# Side-chain changes in a nanobody modelled against a Pseudonocardiaceae histidine kinase

The starting design is a nanobody (VHH) that sits against a helical surface of a Pseudonocardiaceae histidine kinase. Every structure and binding outcome described here is computed, with no experimental measurement behind it.

Target sequence: MTGFLRRTLRWINARPTRLRDPGAVFSQRREELEQVLHDGPALRASSLALELALISMSANDPSLRARIDTAQTGVQQMLDELRNLGERLYPPVLRSSGIESAVRTVAEKQRVLLTLDVLSGESDLITQSRACLLIADHLRSLRPGTAATVKVRGSRKFVRVSITHQVQDQPEPKRHWAVIRCG

Starting nanobody: QVQLVESGGGLVQAGGSLRLSCAASESISSFFALGWFRQAPGPEREFVATILVRISKAYYRNSVKGRFTISRDNAKNTVYLQMNNMKPEDTAVYYCAAARSFPSVAAESYDYWGQGTQVTVSS

Structure prediction before any mutation:
């Protein structure tokens, strides 16, 4: 009886877990918020950083230059914080370079050892965004150094995602999956 | 594979004018900024001008402010540098550069570069 219960619990725990599809509306809202962040406070902070750099280049007083450089460091830290927040909302690389590049960028930042296999032919951009956000959110939950395999298969009707990763101190990998219906 | 292609370089007399063009292989609205750098004999590319695409706000190196104007034409995916009242000190290879995120005046903050176009100002 004890051995049967232990094996049964291992089988239950090893079963693939369904990832939560954010849905089209919520995914679009995340993209819109990232755009507001990018075009609002991040743009304003970048403008300040450029102004401070140009002022520093023309300043002759070393004490003034030191104060400008301190302000520049503060603005750069703000830009880094805004970039990180924006990328967590919606990876901007997805718009410019597609889902494969976006997923690789997230994995690099999280220090996940990624194996990525993407066949996402004819799926539309909003469906790819849902898949990307789902994958990115999961990868960000992993500990640095985790090895993970991500597979994406797309068609006109759906995108299928699977994520498998090892967990330290556990013999079975954790498996996650989602099917995202297009349209 | 973003490509930036400069044109319009050449020889000009001091006090003269030139207009540089930079054609991008994709919509310039996809970039945060496009700008111009230059390299005279020496190790580093020097910031000249940049434009923040979303708000069309331009920034200039102090030594060119008032003489140079950066502008863009979204329909042609092209950024321009109008250079007026040119001086021998403006002689350099001019590079177009683009950034997808928050640039500085440092060349390292730009992600994509053109091949460069020679500008020579004779006295």
């Amino acid at each position: 009886m004890t051995g049967f219960l232990r094996r049964t619990l291992r089988w239950i725990n090893a079963r693939p877990t369904r990832l939560r599809d954010p849905g089209a509306v919520f995914s679009q809202r995340r993209e819109e918020l990232e755009q507001v962040l990018h075009d609002g406070p991040a743009l304003r902070a970048s403008s300040l950083a450029l102004e401070l750099a140009l002022i520093s280049m023309s300043a002759n007083d070393p004490s003034l230059r030191a104060r400008i450089d301190t302000a520049q460091t503060g603005v750069q830290q703000m830009l880094d914080e805004l970039r990180n927040l924006g990328e967590r909302l919606y990876p901007p690389v997805l718009r410019s370079s597609g889902i494969e590049s976006a997923v690789r960028t997230v994995a690099e930042k999280q220090r996940v050892l990624l194996t990525l296999d993407v066949l996402s032919g004819e799926s539309d951009l909003i469906t790819q965004s849902r898949a990307c956000l789902l994958i990115a959110d999961h990868l960000r939950s992993l500990r640095p150094g985790t090895a993970a395999t991500v597979k994406v298969r797309g068609s006109r009707k759906f995108v299928r995602v699977s994520i498998t990763h090892q967990v330290q101190d556990q013999p079975e990998p954790k498996r996650h999956w989602a099917v995202i219906r297009c349209g | 594979q973003v490509q930036l292609v400069e044109s319009g370089g050449g020889l000009v007399q001091a006090g003269g004018s030139l207009r540089l063009s930079c054609a991008a292989s994709e919509s310039i609205s996809s970039f945060f900024a496009l700008g111009w750098f230059r390299q005279a004999p020496g190790p580093e590319r020097e910031f000249v001008a940049t434009i923040l695409v979303r708000i069309s706000k331009a920034y200039y190196r102090n030594s060119v402010k008032g003489r140079f104007t950066i502008s863009r034409d979204n329909a042609k995916n092209t950024v321009y540098l109008q250079m007026n009242n040119m001086k021998p000190e403006d002689t350099a290879v001019y590079y177009c550069a683009a950034a997808r995120s928050f640039p500085s005046v440092a060349a390292e903050s730009y992600d994509y570069w053109g091949q460069g176009t020679q500008v020579t100002v004779s006295s």

Numbering runs sequentially along each chain and follows no antibody scheme. In CDR1, F32 rests on target H38, L43 and S46. In CDR2, L52 covers target L43, S47 and L50, R54 forms a salt bridge with target D39, and Y59 hydrogen-bonds to target S47 while lying along L50, E51 and L54. From CDR3, F102 reaches target H38, A42, S46, L79 and R83, and V105 meets target A53, L54 and M57.

Each trial changes the nanobody and is compared with the parent, the best design up to that point.

## Trial 1: F32->Y and L52->I

Together, F32->Y and L52->I are predicted to impair binding. Both original side chains touch target L43, and the variant cannot be placed reliably. The added hydroxyl or the shifted branch point may fit poorly there, but without a dependable structure neither can be singled out.

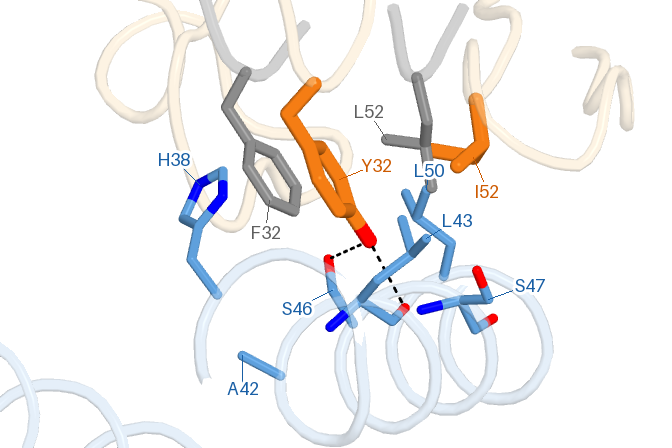
F32->Y and L52->I near target H38, L43, S46 and L50, with old side chains gray, new ones orange and target residues blue. Throughout, dashed lines are the polar contacts of just the one model drawn; a bond that most other predictions lack is treated as absent in the text.

## Trial 2: S30->P

S30->P leaves predicted affinity essentially unchanged. Neither serine nor proline makes a stable target contact from this CDR1 position, and the parent is retained.

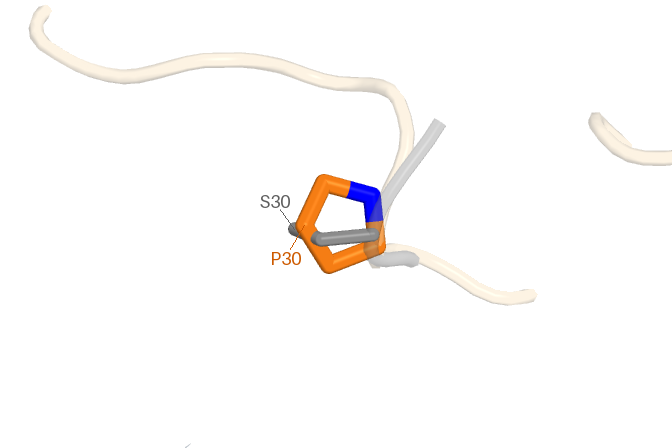
S30->P, with no target residue close enough to be drawn.

## Trial 3: F32->T and F102->R

With F32->T and F102->R, predicted binding stays about level, and neither is kept. T32 only grazes target L43. R102 trades the ring's broad contact for a salt bridge with target D80, but also approaches the positive R83. Binder R61 and P103 gain contacts with target M57 and S46, respectively, so gains and losses may cancel.

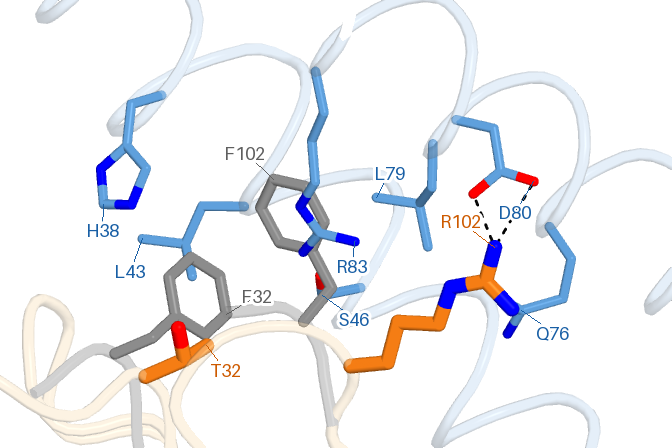
F102->R and F32->T beside target H38, L43, D80 and R83.

## Trial 4: F32->M and S101->Y

F32->M with S101->Y is predicted to improve binding, and this design becomes the parent. The flexible M32 keeps target H38 and L43 and exchanges S46 for A42. Whereas serine only skims target R83, Y101 lays its ring against H38, A42 and P92 and hydrogen-bonds to E34. Binder R100 also gains a backbone hydrogen bond to target H38. Tyrosine's added reach is a plausible explanation, although the two changes are not separated.

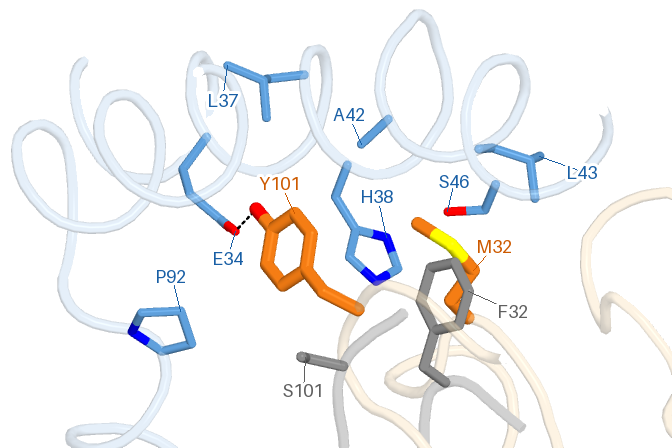
F32->M and S101->Y among target E34, H38, A42, L43 and P92.

## Trial 5: Y59->L, F102->V and S104->L

Predicted affinity is far lower after Y59->L, F102->V and S104->L, and no trustworthy pose emerges. Leucine cannot supply Y59's hydrogen bond to target S47, valine is shorter than the ring that reached target L79 and L82, and L104 adds bulk where serine brushed target L50. Any of these could contribute.

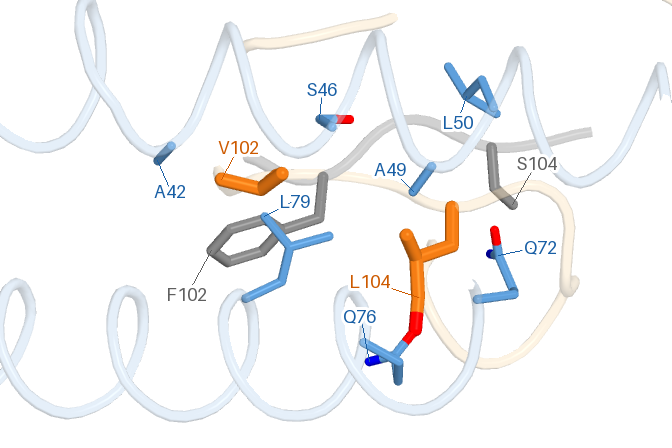
F102->V and S104->L near target A42, S46, L50 and L79.

## Trial 6: S30->P, R100->E and F102->G

The combination of S30->P, R100->E and F102->G gives higher predicted affinity and is carried forward. P30 lightly touches target H38 and R95. E100 preserves the backbone hydrogen bond to target H38 and the contact with P92, adding V93 and a hydrogen bond to S96. G102 gives up most of the phenylalanine's contacts, while neighbouring Y101 now reaches target R83 and binder F31 meets target S96. Glycine may let the loop settle differently, and glutamate may suit the nearby target arginines, but the credit cannot be divided.

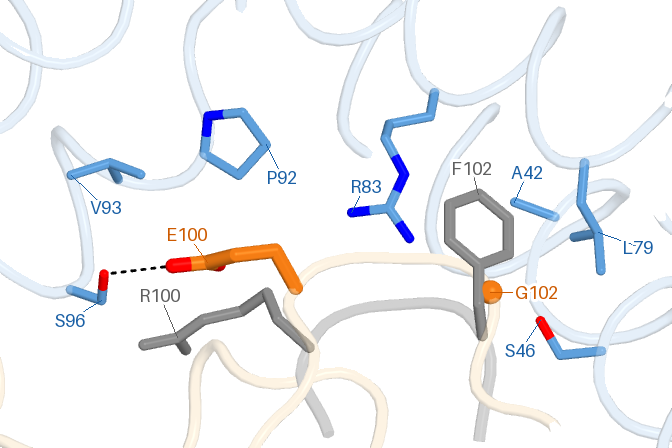
R100->E and F102->G with target L79, R83, P92, V93 and S96.

## Trial 7: Y101->D and V105->G

Y101->D and V105->G lower the predicted affinity. D101 forms a salt bridge with target R83 but loses the tyrosine's hydrogen bond to E34 and its contacts with H38, A42, L82 and P92. G105 no longer rests on target A53. The new charge pair, even with fresh hydrogen bonds from CDR3 to target S46 and Q76, apparently does not repay the lost packing.

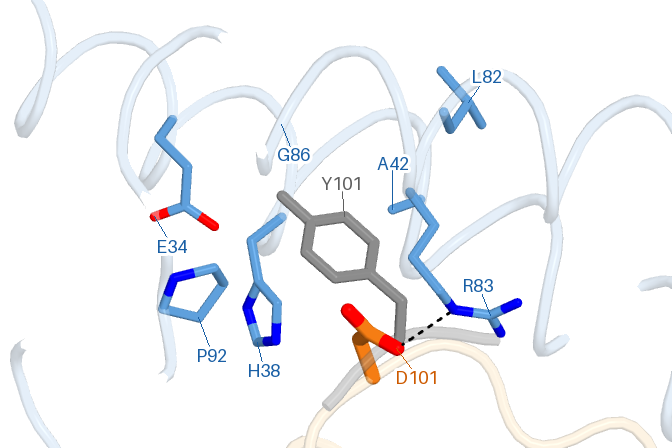
Y101->D amid target E34, H38, A42, R83 and P92.

## Trial 8: F31->W and Y101->R

Binding is predicted to weaken with F31->W and Y101->R. W31 leaves target S96 and merely brushes H38. R101 forms a salt bridge with target E34, yet lies near the like-charged R83 and loses H38, A42 and L82. Binder E100 also loses its hydrogen bond to target S96. A site flanked by opposite charges may suit a neutral ring better than arginine.

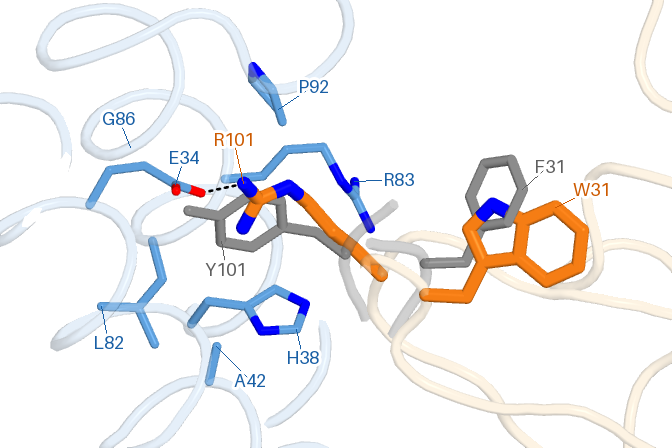
Y101->R and F31->W near target E34, H38, R83 and P92.

## Trial 9: F31->M, Y59->P and P103->D

F31->M, Y59->P and P103->D are predicted to impair binding severely. M31 loses target S96, and D103 exchanges contact with target S46 for a hydrogen bond to Q76. P59 still touches target L50 and L54 but loses E51 and the hydrogen bond to S47. Proline may also distort the CDR2 strand, making it a plausible, though unisolated, cause.

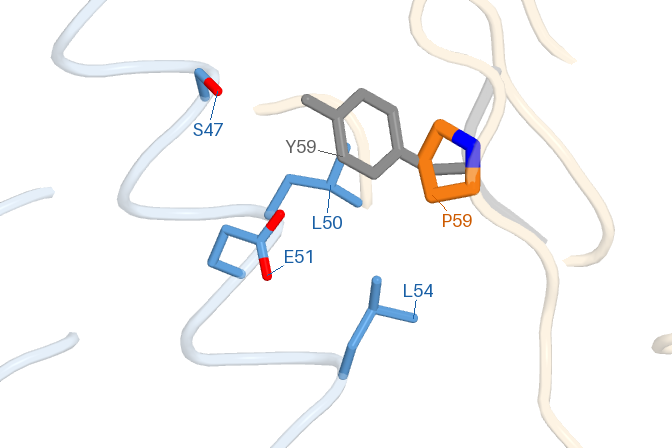
Y59->P opposite target S47, L50, E51 and L54.

## Trial 10: P30->Y and F31->L

P30->Y with F31->L makes little difference to predicted binding, so the parent stands. Y30 lies against target R95 and makes a backbone hydrogen bond to H38, while L31 gives up target S96. This edge of the interface seems able to trade one contact for another.

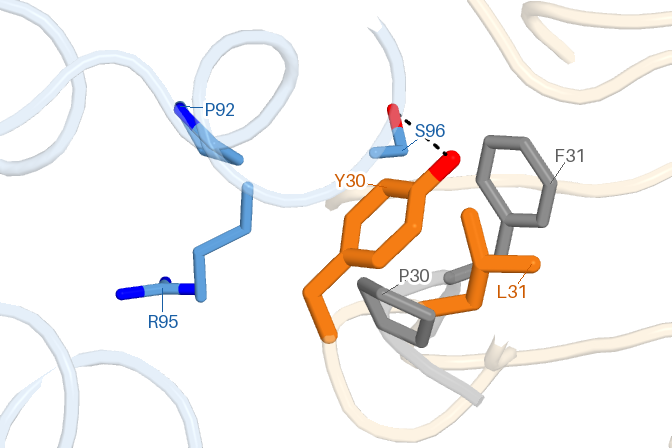
P30->Y and F31->L near target P92, R95 and S96.

## Trial 11: M32->S and P103->N

Predicted affinity holds steady under M32->S and P103->N, which are not adopted. The small S32 loses methionine's fit against target A42 and L43, and N103 hydrogen-bonds to target S46 where proline simply rested on it. The polar gain may offset the hydrophobic loss, or neither may matter much.

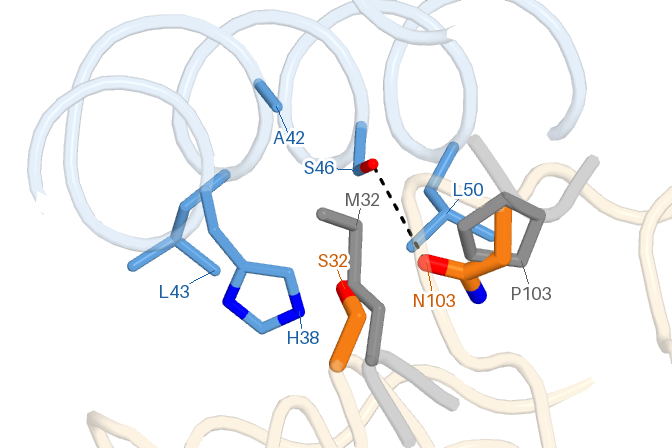
P103->N and M32->S around target H38, A42, L43 and S46.

## Trial 12: R54->E and Y59->Q

R54->E and Y59->Q are predicted to impair binding. The salt bridge to target D39 gives way to two neighbouring negative charges, which probably repel. Q59 hydrogen-bonds to target E51 and the S47 backbone but no longer covers target L54. Binder K57 also loses its salt bridge to target E51, so both CDR2 charge pairs disappear.

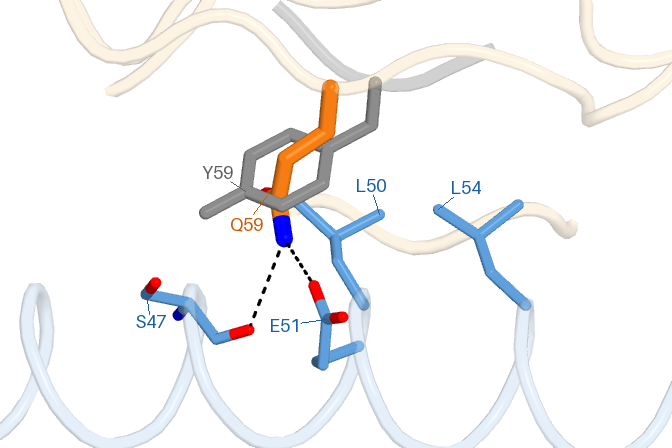
Y59->Q facing target S47, L50, E51 and L54.

## Trial 13: T50->D and Y101->L

Predicted affinity falls with T50->D and Y101->L. Binder D50 keeps threonine's contact with target L50, but sets a charge against a nonpolar side chain. L101 touches target L79 and keeps the backbone hydrogen bond to R83, while losing E34, H38, A42, L82 and P92. Binder E100 loses its hold on target H38 and P92 too, suggesting that tyrosine helps position its neighbour.

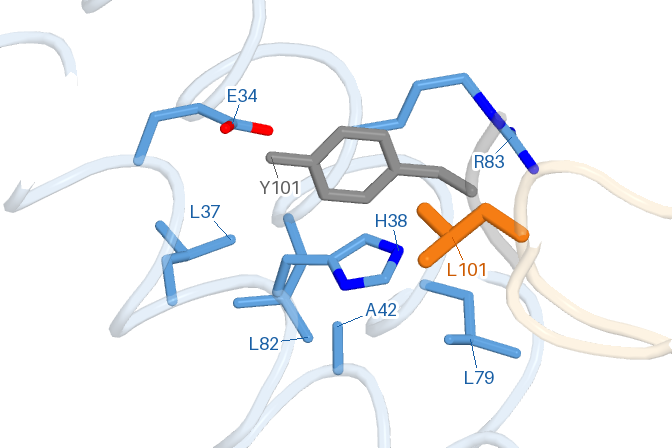
Y101->L among target E34, H38, A42, L79 and R83.

## Trial 14: P30->S, M32->F and G102->Y

P30->S, M32->F and G102->Y yield lower predicted affinity. S30 has no lasting contact, F32 returns to target H38, L43 and S46, and Y102 fills the space by target A42, L79, L82 and R83. However, binder E100 loses its backbone hydrogen bond to target H38, K57 its salt bridge to target E51, and F31 its contact with target S96. The added bulk may shift the binder enough to cost more than it gains.

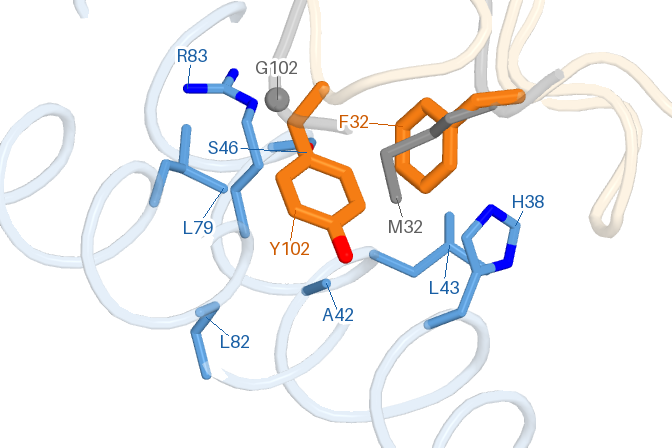
G102->Y and M32->F beside target H38, L43, L79, L82 and R83.

## Trial 15: L52->S and Y101->L

The pair L52->S and Y101->L is predicted to weaken binding. S52 scarcely reaches target L43 and loses S47 and L50, while L101 retains only target R83. Both changes strip away well-fitted nonpolar surface, and leucine again fails to reproduce the tyrosine's hydrogen bond to target E34.

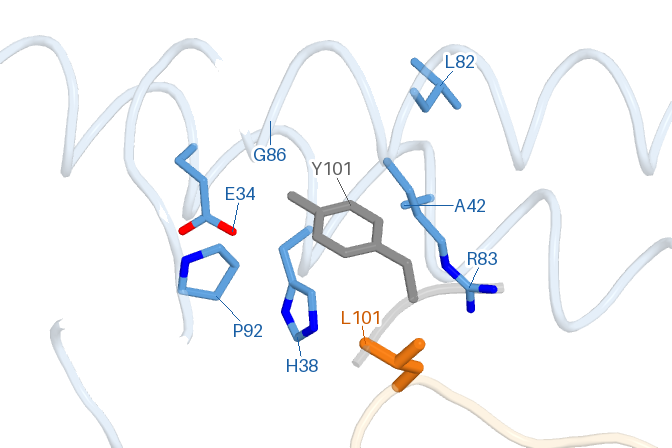
Y101->L with target E34, H38, A42, R83 and P92.

## Trial 16: F31->H and R54->T

After F31->H and R54->T, predicted affinity drops sharply. T54 is short and uncharged, so the salt bridge to target D39 is lost. H31 leaves target S96 and hydrogen-bonds to D39 instead, while binder M32 loses target H38, A42 and L43. This rearrangement suggests that R54 helps hold the pose, although histidine may share responsibility.

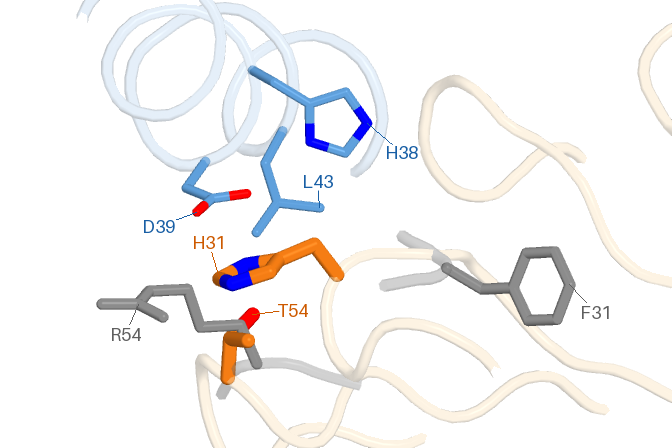
F31->H and R54->T near target H38, D39 and L43, with the old binder laid onto the new pose.

## Trial 17: P103->G

P103->G alone is predicted to improve binding, and the variant becomes the parent. Proline rests on target S46, whereas glycine only brushes S46 and L50, so its own contacts do not explain the gain. A freer backbone may let CDR3 lie better against the helix, consistent with the backbone hydrogen bond from G102 to target S46 in this design.

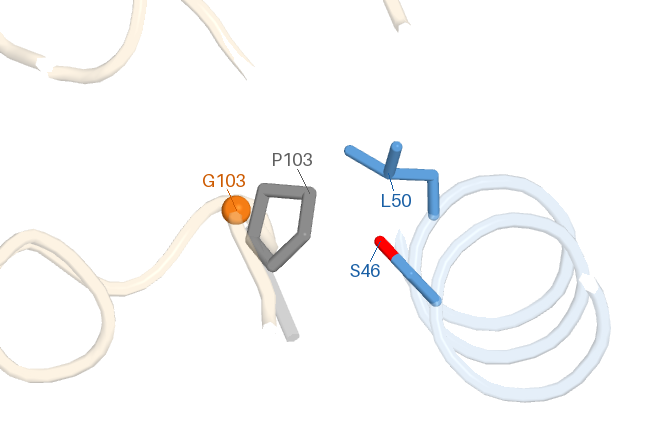
P103->G next to target S46 and L50.

## Trial 18: Y101->K

Y101->K is predicted to impair binding greatly. Lysine only grazes target S46 and R83, losing the hydrogen bonds to E34 and R83 and the ring's contacts with H38, A42 and P92. Binder E100 and G102 also lose their hydrogen bonds to target S96 and S46, respectively. As a single change, this is the clearest evidence that Y101 supports the surrounding loop.

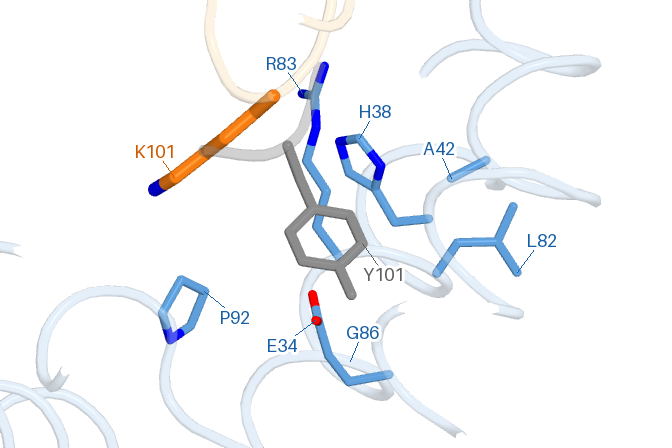
Y101->K amid target E34, H38, A42, R83 and P92.

## The final design

The best design comes from trial 17 and carries S30->P, F32->M, R100->E, S101->Y, F102->G and P103->G. Its interface is modelled with confidence, and its predicted affinity is far higher than that of the starting design.

Final nanobody: QVQLVESGGGLVQAGGSLRLSCAASESISPFMALGWFRQAPGPEREFVATILVRISKAYYRNSVKGRFTISRDNAKNTVYLQMNNMKPEDTAVYYCAAAEYGGSVAAESYDYWGQGTQVTVSS

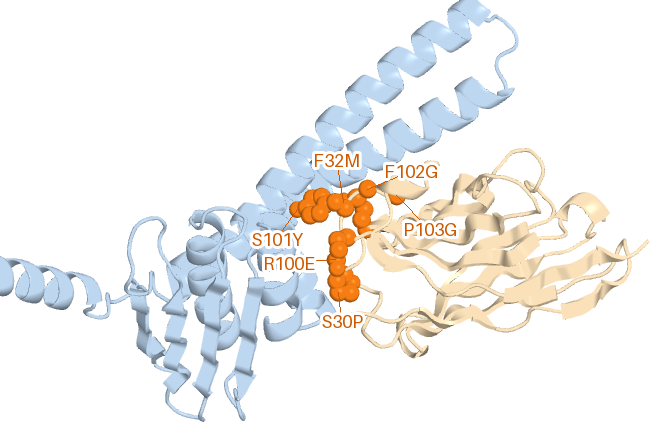
The final complex, with the target pale blue, the binder pale orange and side chains that differ from the start as orange spheres.

## What the target wants from a binder

In CDR3, the predictions favor tyrosine at 101, with its ring against target H38, A42, R83 and P92 and a hydrogen bond to E34. Every design replacing it with a charged residue or leucine fares worse. They also favor glycine at 103 and, as a combination, E100 near target S96 with glycine at 102. V105 adds nonpolar contact with target A53 and M57, and D111 pairs with target R83.

In CDR2, the favored pattern is positive residues at 54 and 57 opposite target D39 and E51, leucine at 52 over target L43 and L50, and tyrosine at 59 bonding to target S47 while covering L50 and L54. This evidence comes from contacts and combined changes, so it is less direct. CDR1 positions 30 to 32 appear more tolerant, though M32 fits against target H38, A42 and L43.

The predictions argue against a negative charge facing target D39, shortening the side chains at 52, 54 or 59, and adding bulk or a salt bridge at the expense of the contacts around Y101.